# Antibody Fv design against an HPt domain-containing protein

Target, an HPt domain-containing protein from Planctomycetota: MTGTPTKSEPLCSLLGEDPELRDIVELFVEEMAERISSLLDGLNGSDWEGLRRRAHQLKGAAGSYGFPPITDSASRLEEAIRKSHPEGEIRRLVEELVDLCGRAQAAP

Starting Fv, with heavy chain (HC) and light chain (LC): VH: EVKLLESGGGLVQPGGSLKLSCAASGFNFSLLWMNWVRQAPGKGLEWIGEINPDSTTINYTPSLKDKFIISRDNAKNTLYLQMIKVRSEDTALYYCVRSIGGIKILLSWGQGTLVTVSA VL: QAVVTQESALTTSPGETVTLTCRSSTGLDPDNPYANWVQEKPDHLFTGLIGGTKIRLPGVPARFSGSLIGDKAALTITGAQTEDEAIYFCALAHGNSLVFGGGTKLTVL

Predicted starting complex, target first:
Amino acid sequence: MTGTPTKSEPLCSLLGEDPELRDIVELFVEEMAERISSLLDGLNGSDWEGLRRRAHQLKGAAGSYGFPPITDSASRLEEAIRKSHPEGEIRRLVEELVDLCGRAQAAP
Amino acid sequence: EVKLLESGGGLVQPGGSLKLSCAASGFNFSLLWMNWVRQAPGKGLEWIGEINPDSTTINYTPSLKDKFIISRDNAKNTLYLQMIKVRSEDTALYYCVRSIGGIKILLSWGQGTLVTVSA
Amino acid sequence: QAVVTQESALTTSPGETVTLTCRSSTGLDPDNPYANWVQEKPDHLFTGLIGGTKIRLPGVPARFSGSLIGDKAALTITGAQTEDEAIYFCALAHGNSLVFGGGTKLTVL
């Protein structure tokens, strides 16, 4: 397909070429496992307001650490929850965001 | 090597204007938040304000916001501080500072440029 | 406006552990509870040490660490060295602003 892109390709930070920033971005990346777990827990527990808050926080953090695709995905998830979109759509958006977060790394 | 070089300081009379520059090199300037900080003689540090990469967010210390205008030119890798109607209290070393996460993590500091306001 | 308070001076000896503290008169901002620590050496040479409360910046020796202790930010130097004699400023967020403390003069004898 529409470009069946290799889903395993890393998502590298825009800041990763700066040696001073790479280690700092890496610390943000190390937090991703906890953020992923928190998103999934919110989805599985149907905690929609908690899920919206986590998406909002991730939107801000990811932008600051140079991950625009995560920012965009988190923004869409937050908006979908705010507008009470169907649970199927919210689940799809959570899965997309979790996939992007799992592929994040500071540098190639 | 990251370098931040402030310039444009000097002697100015009260009520005058002055525009400071900070030339940046060794990193992708267009991706980072930039900050101005000053230190008056014998005093501590005062944060003046910050500007995000695309200039859509500019924050100031509230008591200073009518005194300074922060801007940037990403094509020239330069941060600016416009000083308006300076007073003797504005005598200080002025530093540019790059940051990540806005004010969350202050990184590299420049060497400073001295502004002296003297009647 | 918030006032950020630090010890004015501390004295330590080489090899000792020393902790500097930093406190806001209005408490930490819950939306931005982050501290920065900056070292000043002669003549007005500023070097960032810690950002985001506990993130050691590149090139900063491992003996420097940052933490929160209750409502205070803390900079700990584990095994102080003579070159650590300097003035240390902290900064705490207040809304969208950053407020520096008055600085702590650390003497290492």

Numbering is sequential along each chain, and residues without an HC or LC label belong to the target. The site is mostly helical, with hydrophobic residues (Leu14, Leu15, Leu21, Ile24, Leu27, Tyr65), an acidic pair (Asp18, Glu20) and a stretch from Glu49 to Ser64 that includes Arg52 and Arg53. Initially, HC Leu31, Leu32 and Ile100 and LC Ile55 meet the hydrophobic residues, HC Arg98 pairs with both acids, and LC Pro58 rests against Glu20.

All structures and binding effects here are predictions from evaluating modelled interfaces, not measurements. Each trial is compared with the template, the best design up to that point.

1. HC L32D with HC R98F ranks far lower. In the template, HC Leu32 (CDR-H1) lies against Leu15 and Leu21, and HC Arg98 (CDR-H3) forms salt bridges with Asp18 and Glu20. The variant cannot be placed reliably. Putting a charge among leucines and removing the acids' partner are both plausible causes.

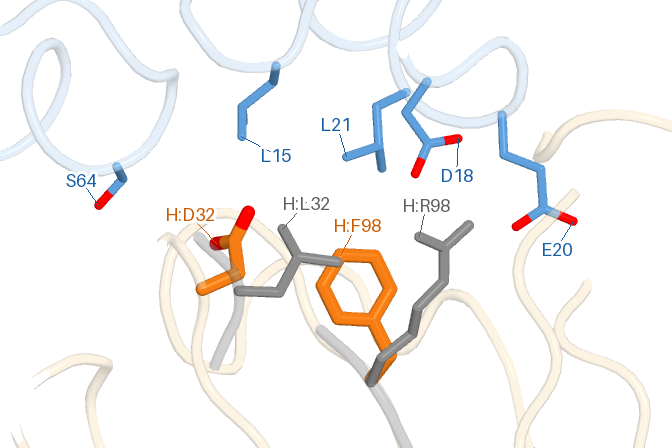
HC R98F and L32D, laid onto the template's pose near target Leu15, Asp18, Glu20 and Leu21, with old side chains gray, new ones orange and target residues blue. Only one of the repeated predictions is pictured each time, with dashes for its possible hydrogen bonds; the description keeps to bonds found in a majority of the models.

2. HC L31I with LC P58L leaves the ranking about level. HC Ile31 keeps the leucine's contacts with Leu14 and Leu15, and LC Leu58 (CDR-L2) still meets Glu20. The similar nonpolar side chains seem to do the same jobs, and the template is unchanged.

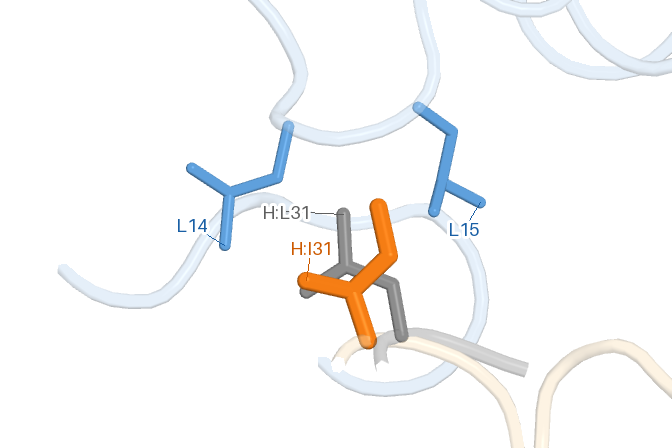
HC L31I beside target Leu14 and Leu15.

3. HC I100L with HC G102I ranks higher and becomes the template. HC Leu100 keeps Tyr65 but trades Leu15 and Ile24 for Leu21 and Ser64. HC Gly102 had no stable contact, whereas HC Ile102 makes a backbone hydrogen bond to Ser64. HC Ile103 gains one too and reaches Ala61. CDR-H3 appears better seated on this helix, though neither edit can be credited alone.

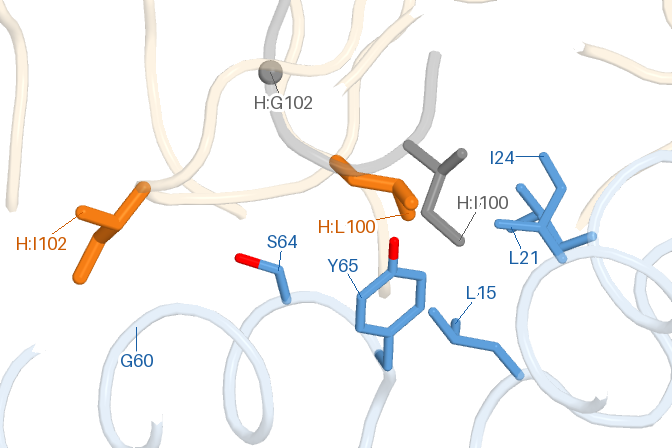
HC I100L and G102I among target Leu15, Leu21, Ile24, Ser64 and Tyr65.

4. With HC R98H and HC L100Q, predicted affinity decreases sharply, and no dependable pose emerges. Histidine is shorter than arginine and mostly neutral, so it probably cannot pair as well with Asp18 and Glu20. Glutamine brings a polar amide to where leucine met Leu21 and Tyr65.

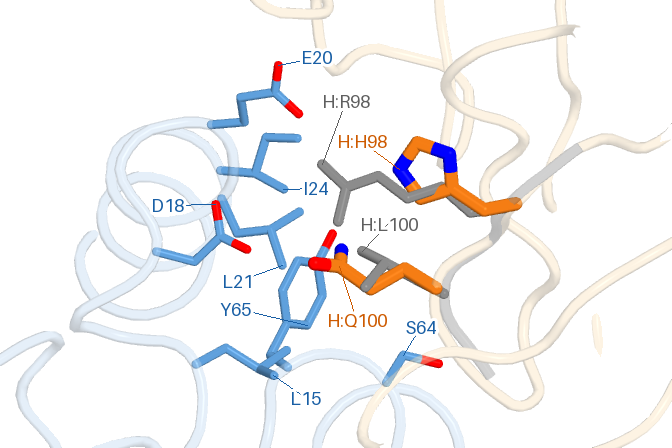
HC L100Q and R98H with target Asp18, Glu20, Leu21 and Tyr65.

5. HC G101T with LC I55F gives a much poorer predicted binder. HC Thr101 presses against Ser64, which glycine only grazed, and LC Phe55 adds Leu27 to its Ile24 contact. However, HC Ile103 loses Ala61 and LC Pro58 loses Ile24, so the extra bulk may displace neighbouring contacts.

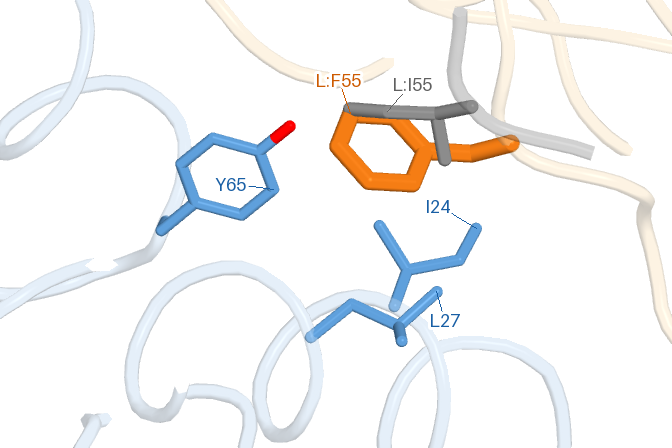
LC I55F near target Ile24, Leu27 and Tyr65.

6. HC L31S with HC R98K ranks lower. HC Lys98 preserves both salt bridges but not arginine's packing against Glu20, and the small, polar HC Ser31 only brushes Leu15. The backbone bond from HC Ile103 to Ser64 also goes. Keeping the charge is apparently not enough to offset these losses.

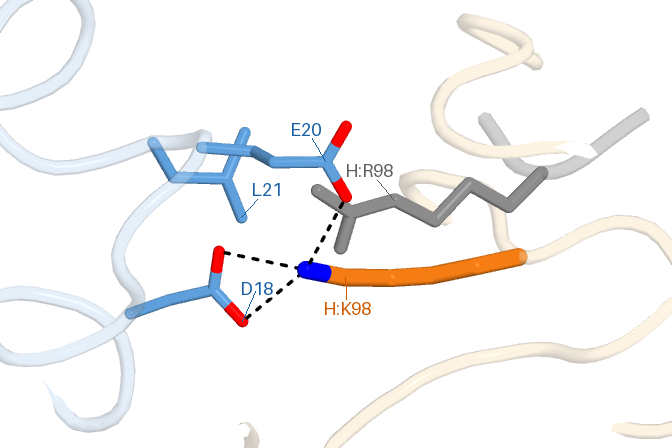
HC R98K beside target Asp18, Glu20 and Leu21.

7. Predicted affinity decreases with HC I102G and HC I103F. Both positions lose their backbone bonds to Ser64, and HC Phe103 keeps none of isoleucine's contacts with Ala61, Ser64 and Tyr65. In CDR-L1, LC Pro30 loses its bond to Gln57 and LC Asp31 its salt bridge with Arg52, suggesting that the disturbance spreads beyond CDR-H3.

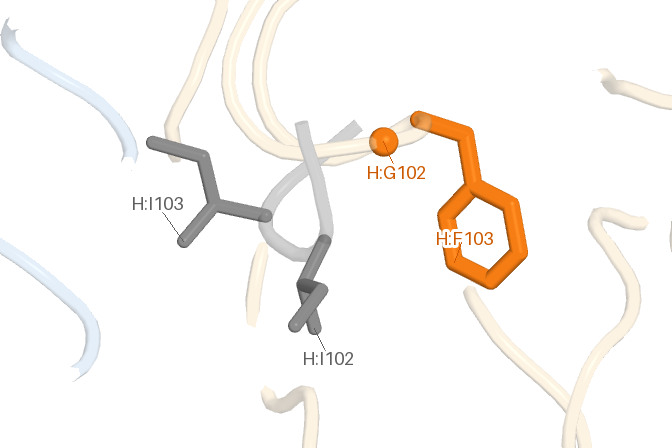
HC I103F and I102G, with the template laid onto the new pose and no target residue close enough to draw.

8. HC I103E with HC K104G is a better predicted binder and is carried forward. HC Glu103 retains Ala61 and hydrogen-bonds to Tyr65, whose hydroxyl suits a carboxylate. The backbone bond to Ser64 at that position goes, but HC Leu100 gains one, and HC Ile105 now meets Tyr65. HC position 104 has no lasting contact before or after, although glycine may help the loop settle.

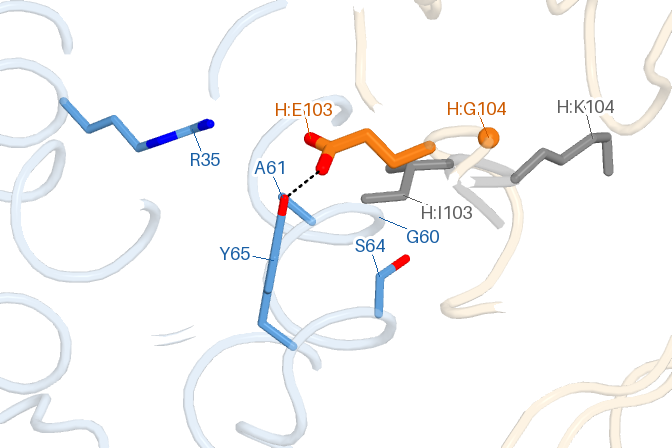
HC I103E and K104G near target Arg35, Ala61, Ser64 and Tyr65.

9. HC W33Y with LC L28I ranks higher, and both edits join the template. Neither position, in CDR-H1 and CDR-L1 respectively, holds a stable target contact before or after. The contacts do not explain this gain.

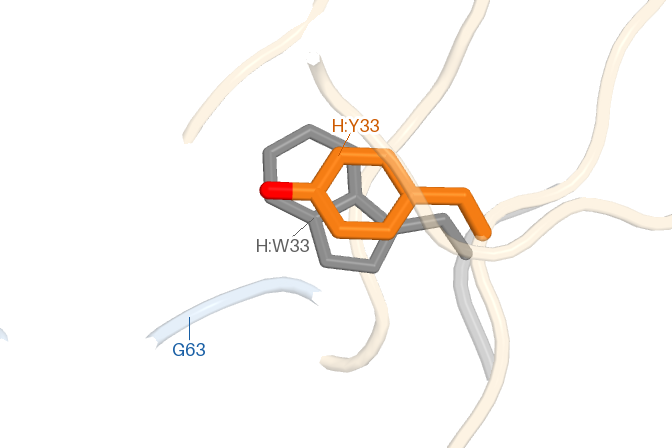
HC W33Y near target Gly63.

10. HC L31T with HC L100Y ranks far lower. HC Thr31 loses Leu14 and hardly reaches Leu15. HC Tyr100 keeps Leu21 and Ile24 but gives up Tyr65 and Ser64, including the backbone bond. The ring may be too large for this space, though the weakened CDR-H1 contact could matter as much.

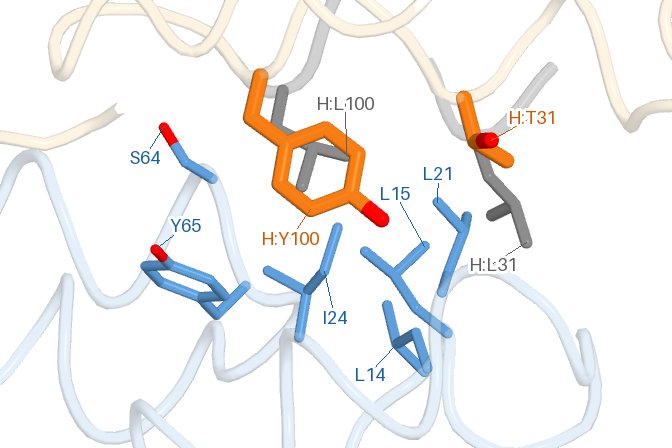
HC L100Y and L31T with target Leu14, Leu15, Leu21, Ile24, Ser64 and Tyr65.

11. HC T57I with HC L106H leaves predicted affinity essentially unchanged, and the template stays. Neither position, in CDR-H2 and CDR-H3 respectively, engages the target consistently with either side chain, which fits the neutral result.

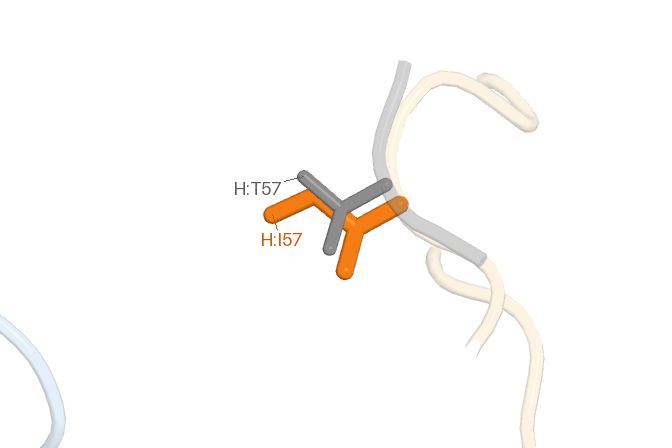
HC T57I, with no target residue close enough to draw.

12. HC E103I with LC N32D makes a much poorer predicted binder. Restoring isoleucine removes the Tyr65 hydrogen bond and the Ala61 contact. HC Ile103 did reach the target in an earlier template, so its fit seems to depend on its surroundings. LC Asp32 (CDR-L1) also fails to keep asparagine's hydrogen bond to His56.

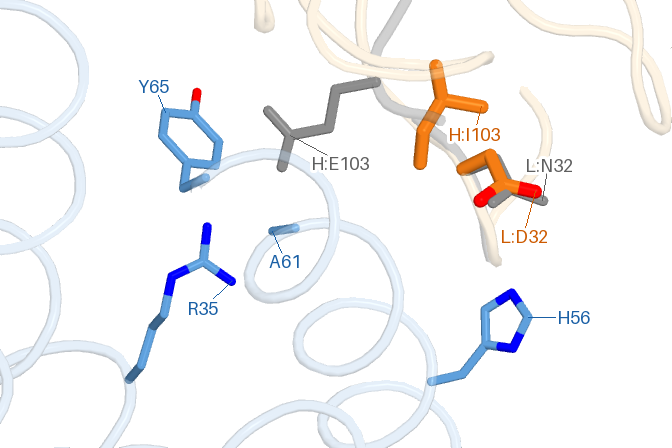
HC E103I and LC N32D near target His56, Ala61 and Tyr65.

13. HC I105V with LC P30Y ranks lower. The shorter HC Val105 only skims Tyr65, which isoleucine lay against. LC Tyr30 keeps proline's Arg53 contact and backbone bond to Gln57, but the nearby bond from LC Asn32 to His56 is lost. New contacts elsewhere with Leu15, Leu27 and Gln57 apparently do not compensate.

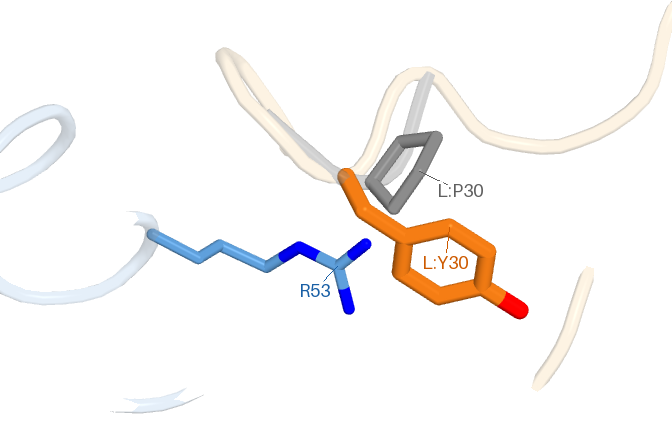
LC P30Y beside target Arg53.

14. Predicted affinity decreases steeply with HC F27V and HC E103R. HC position 27 (CDR-H1) is marginal to Asp18 either way. HC Arg103 reverses the charge and loses Ala61 and Tyr65, while HC Ile105 also leaves Tyr65. This makes the CDR-H3 edit the likelier cause.

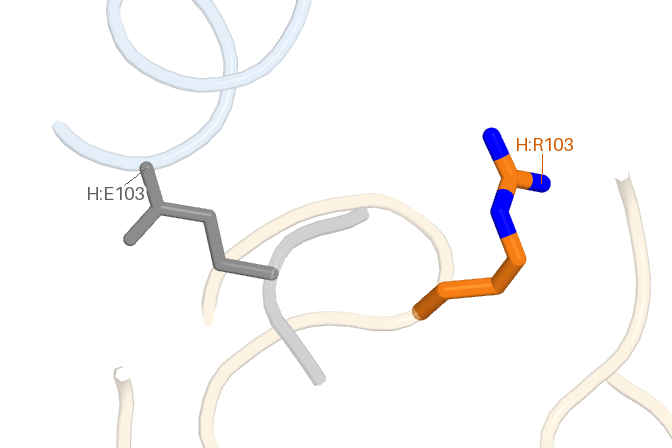
HC E103R, with the template laid onto the new pose and no target residue close enough to draw.

15. HC E103V with LC D31E ranks far lower. Valine cannot hydrogen-bond to Tyr65 through its side chain, and it loses Ala61 too. LC Asp31 formed salt bridges with Arg52 and Arg53 and lay against His56, despite nearby Glu49. LC Glu31 has the same charge but makes only glancing contacts, suggesting that length matters here.

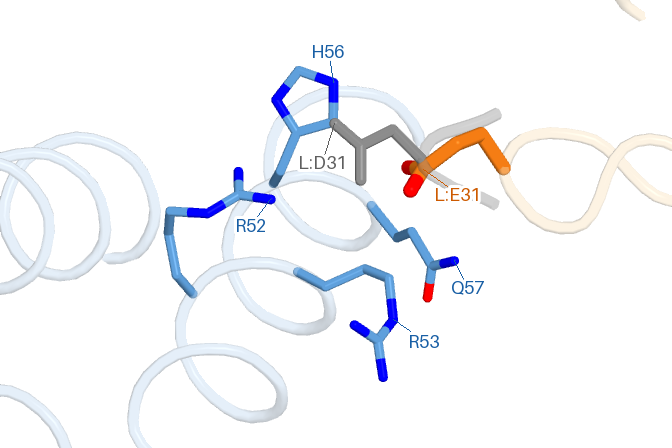
LC D31E with target Arg52, Arg53, His56 and Gln57.

16. LC D31E with LC P58D is a far poorer predicted binder. Even with HC Glu103 retained, LC Glu31 forms neither salt bridge. LC Asp58 keeps proline's Glu20 contact but exchanges Ile24 for Asp23, placing an acid beside acids, where repulsion is likely.

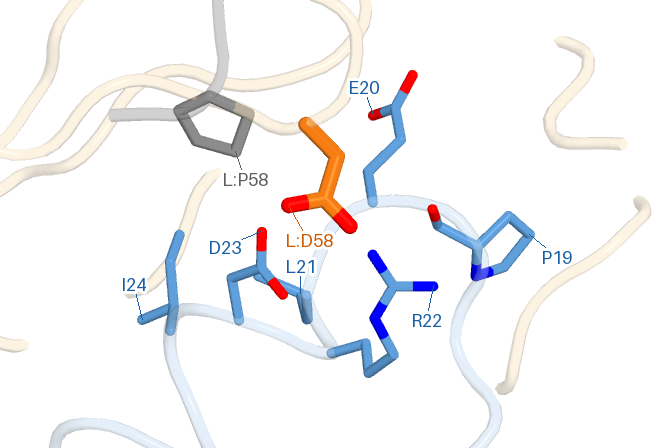
LC P58D near target Glu20, Asp23 and Ile24.

17. With HC I105R and HC L107R, predicted affinity decreases. HC Arg105 replaces nonpolar packing against Tyr65 with a hydrogen bond. HC Arg107 gains a salt bridge with Glu20, where leucine only grazed Leu21 and Ile24. The new polar bonds may not repay the cost of bringing two charges next to hydrophobic surface.

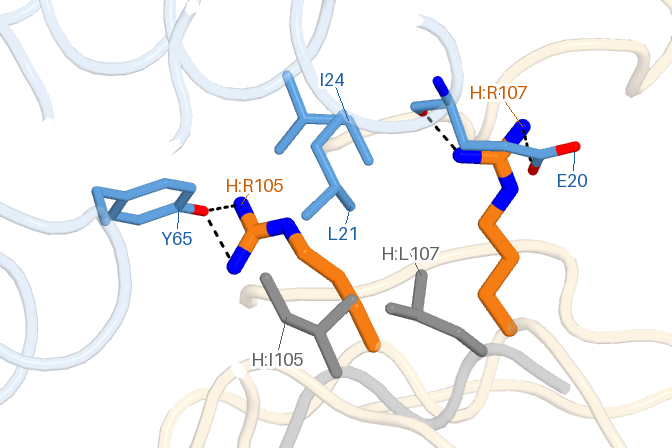
HC L107R and I105R with target Glu20, Leu21, Ile24 and Tyr65.

18. LC D31N with LC Y34F ranks far lower. LC Asn31 is about the size of aspartate but uncharged, and it loses Arg52, Arg53 and His56. LC Phe34 loses tyrosine's faint contact with Gln57, and several CDR-H3 contacts also go. The missing salt bridges are the likelier cause, although the edits are not separated.

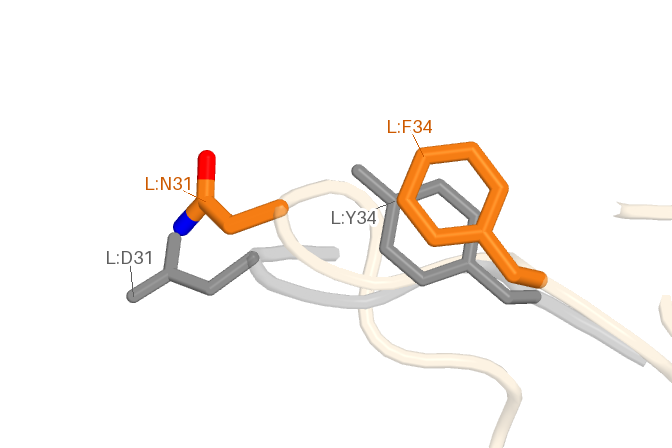
LC D31N and Y34F, with the template laid onto the new pose and no target residue close enough to draw.

The best design is the template from trial 9, carrying HC W33Y, I100L, G102I, I103E and K104G and LC L28I. It ranks far higher than the start, and its predicted interface is moderately confident.

Final sequence: VH: EVKLLESGGGLVQPGGSLKLSCAASGFNFSLLYMNWVRQAPGKGLEWIGEINPDSTTINYTPSLKDKFIISRDNAKNTLYLQMIKVRSEDTALYYCVRSLGIEGILLSWGQGTLVTVSA VL: QAVVTQESALTTSPGETVTLTCRSSTGIDPDNPYANWVQEKPDHLFTGLIGGTKIRLPGVPARFSGSLIGDKAALTITGAQTEDEAIYFCALAHGNSLVFGGGTKLTVL

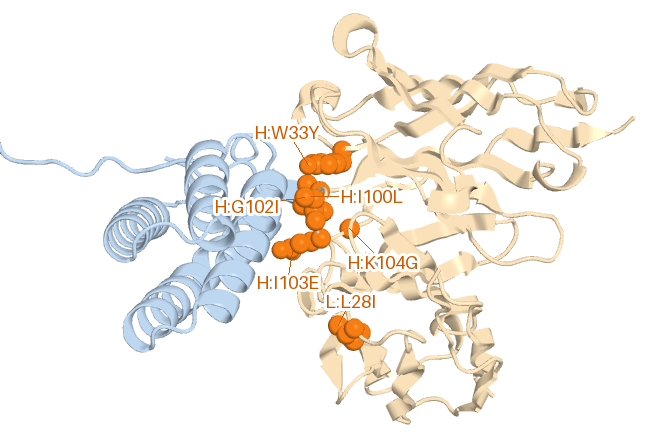
The final complex, with the target pale blue, the binder pale orange and side chains that differ from the start as orange spheres.

Because the edits came in pairs, preferences at single positions are inferences. The predictions favor aliphatic side chains over the hydrophobic patch: leucine or isoleucine at HC 31 for Leu14 and Leu15, HC Leu32 for Leu21, HC Leu100 for Leu21, Ile24 and Tyr65, and HC Ile105 for Tyr65. They also favor a CDR-H3 that holds Ser64 through backbone bonds at HC Leu100 and Ile102, with HC Glu103 hydrogen-bonded to Tyr65. On either side, HC Arg98 pairs with Glu20, and the short, acidic LC Asp31 pairs with Arg52 and Arg53, supported by LC Pro30 at Gln57 and LC Asn32 at His56.

The predictions argue against polar or charged replacements on the hydrophobic patch, aromatic bulk at HC 100, HC 103 or LC 55, an acid at LC 58, and any lengthening or neutralizing of LC Asp31.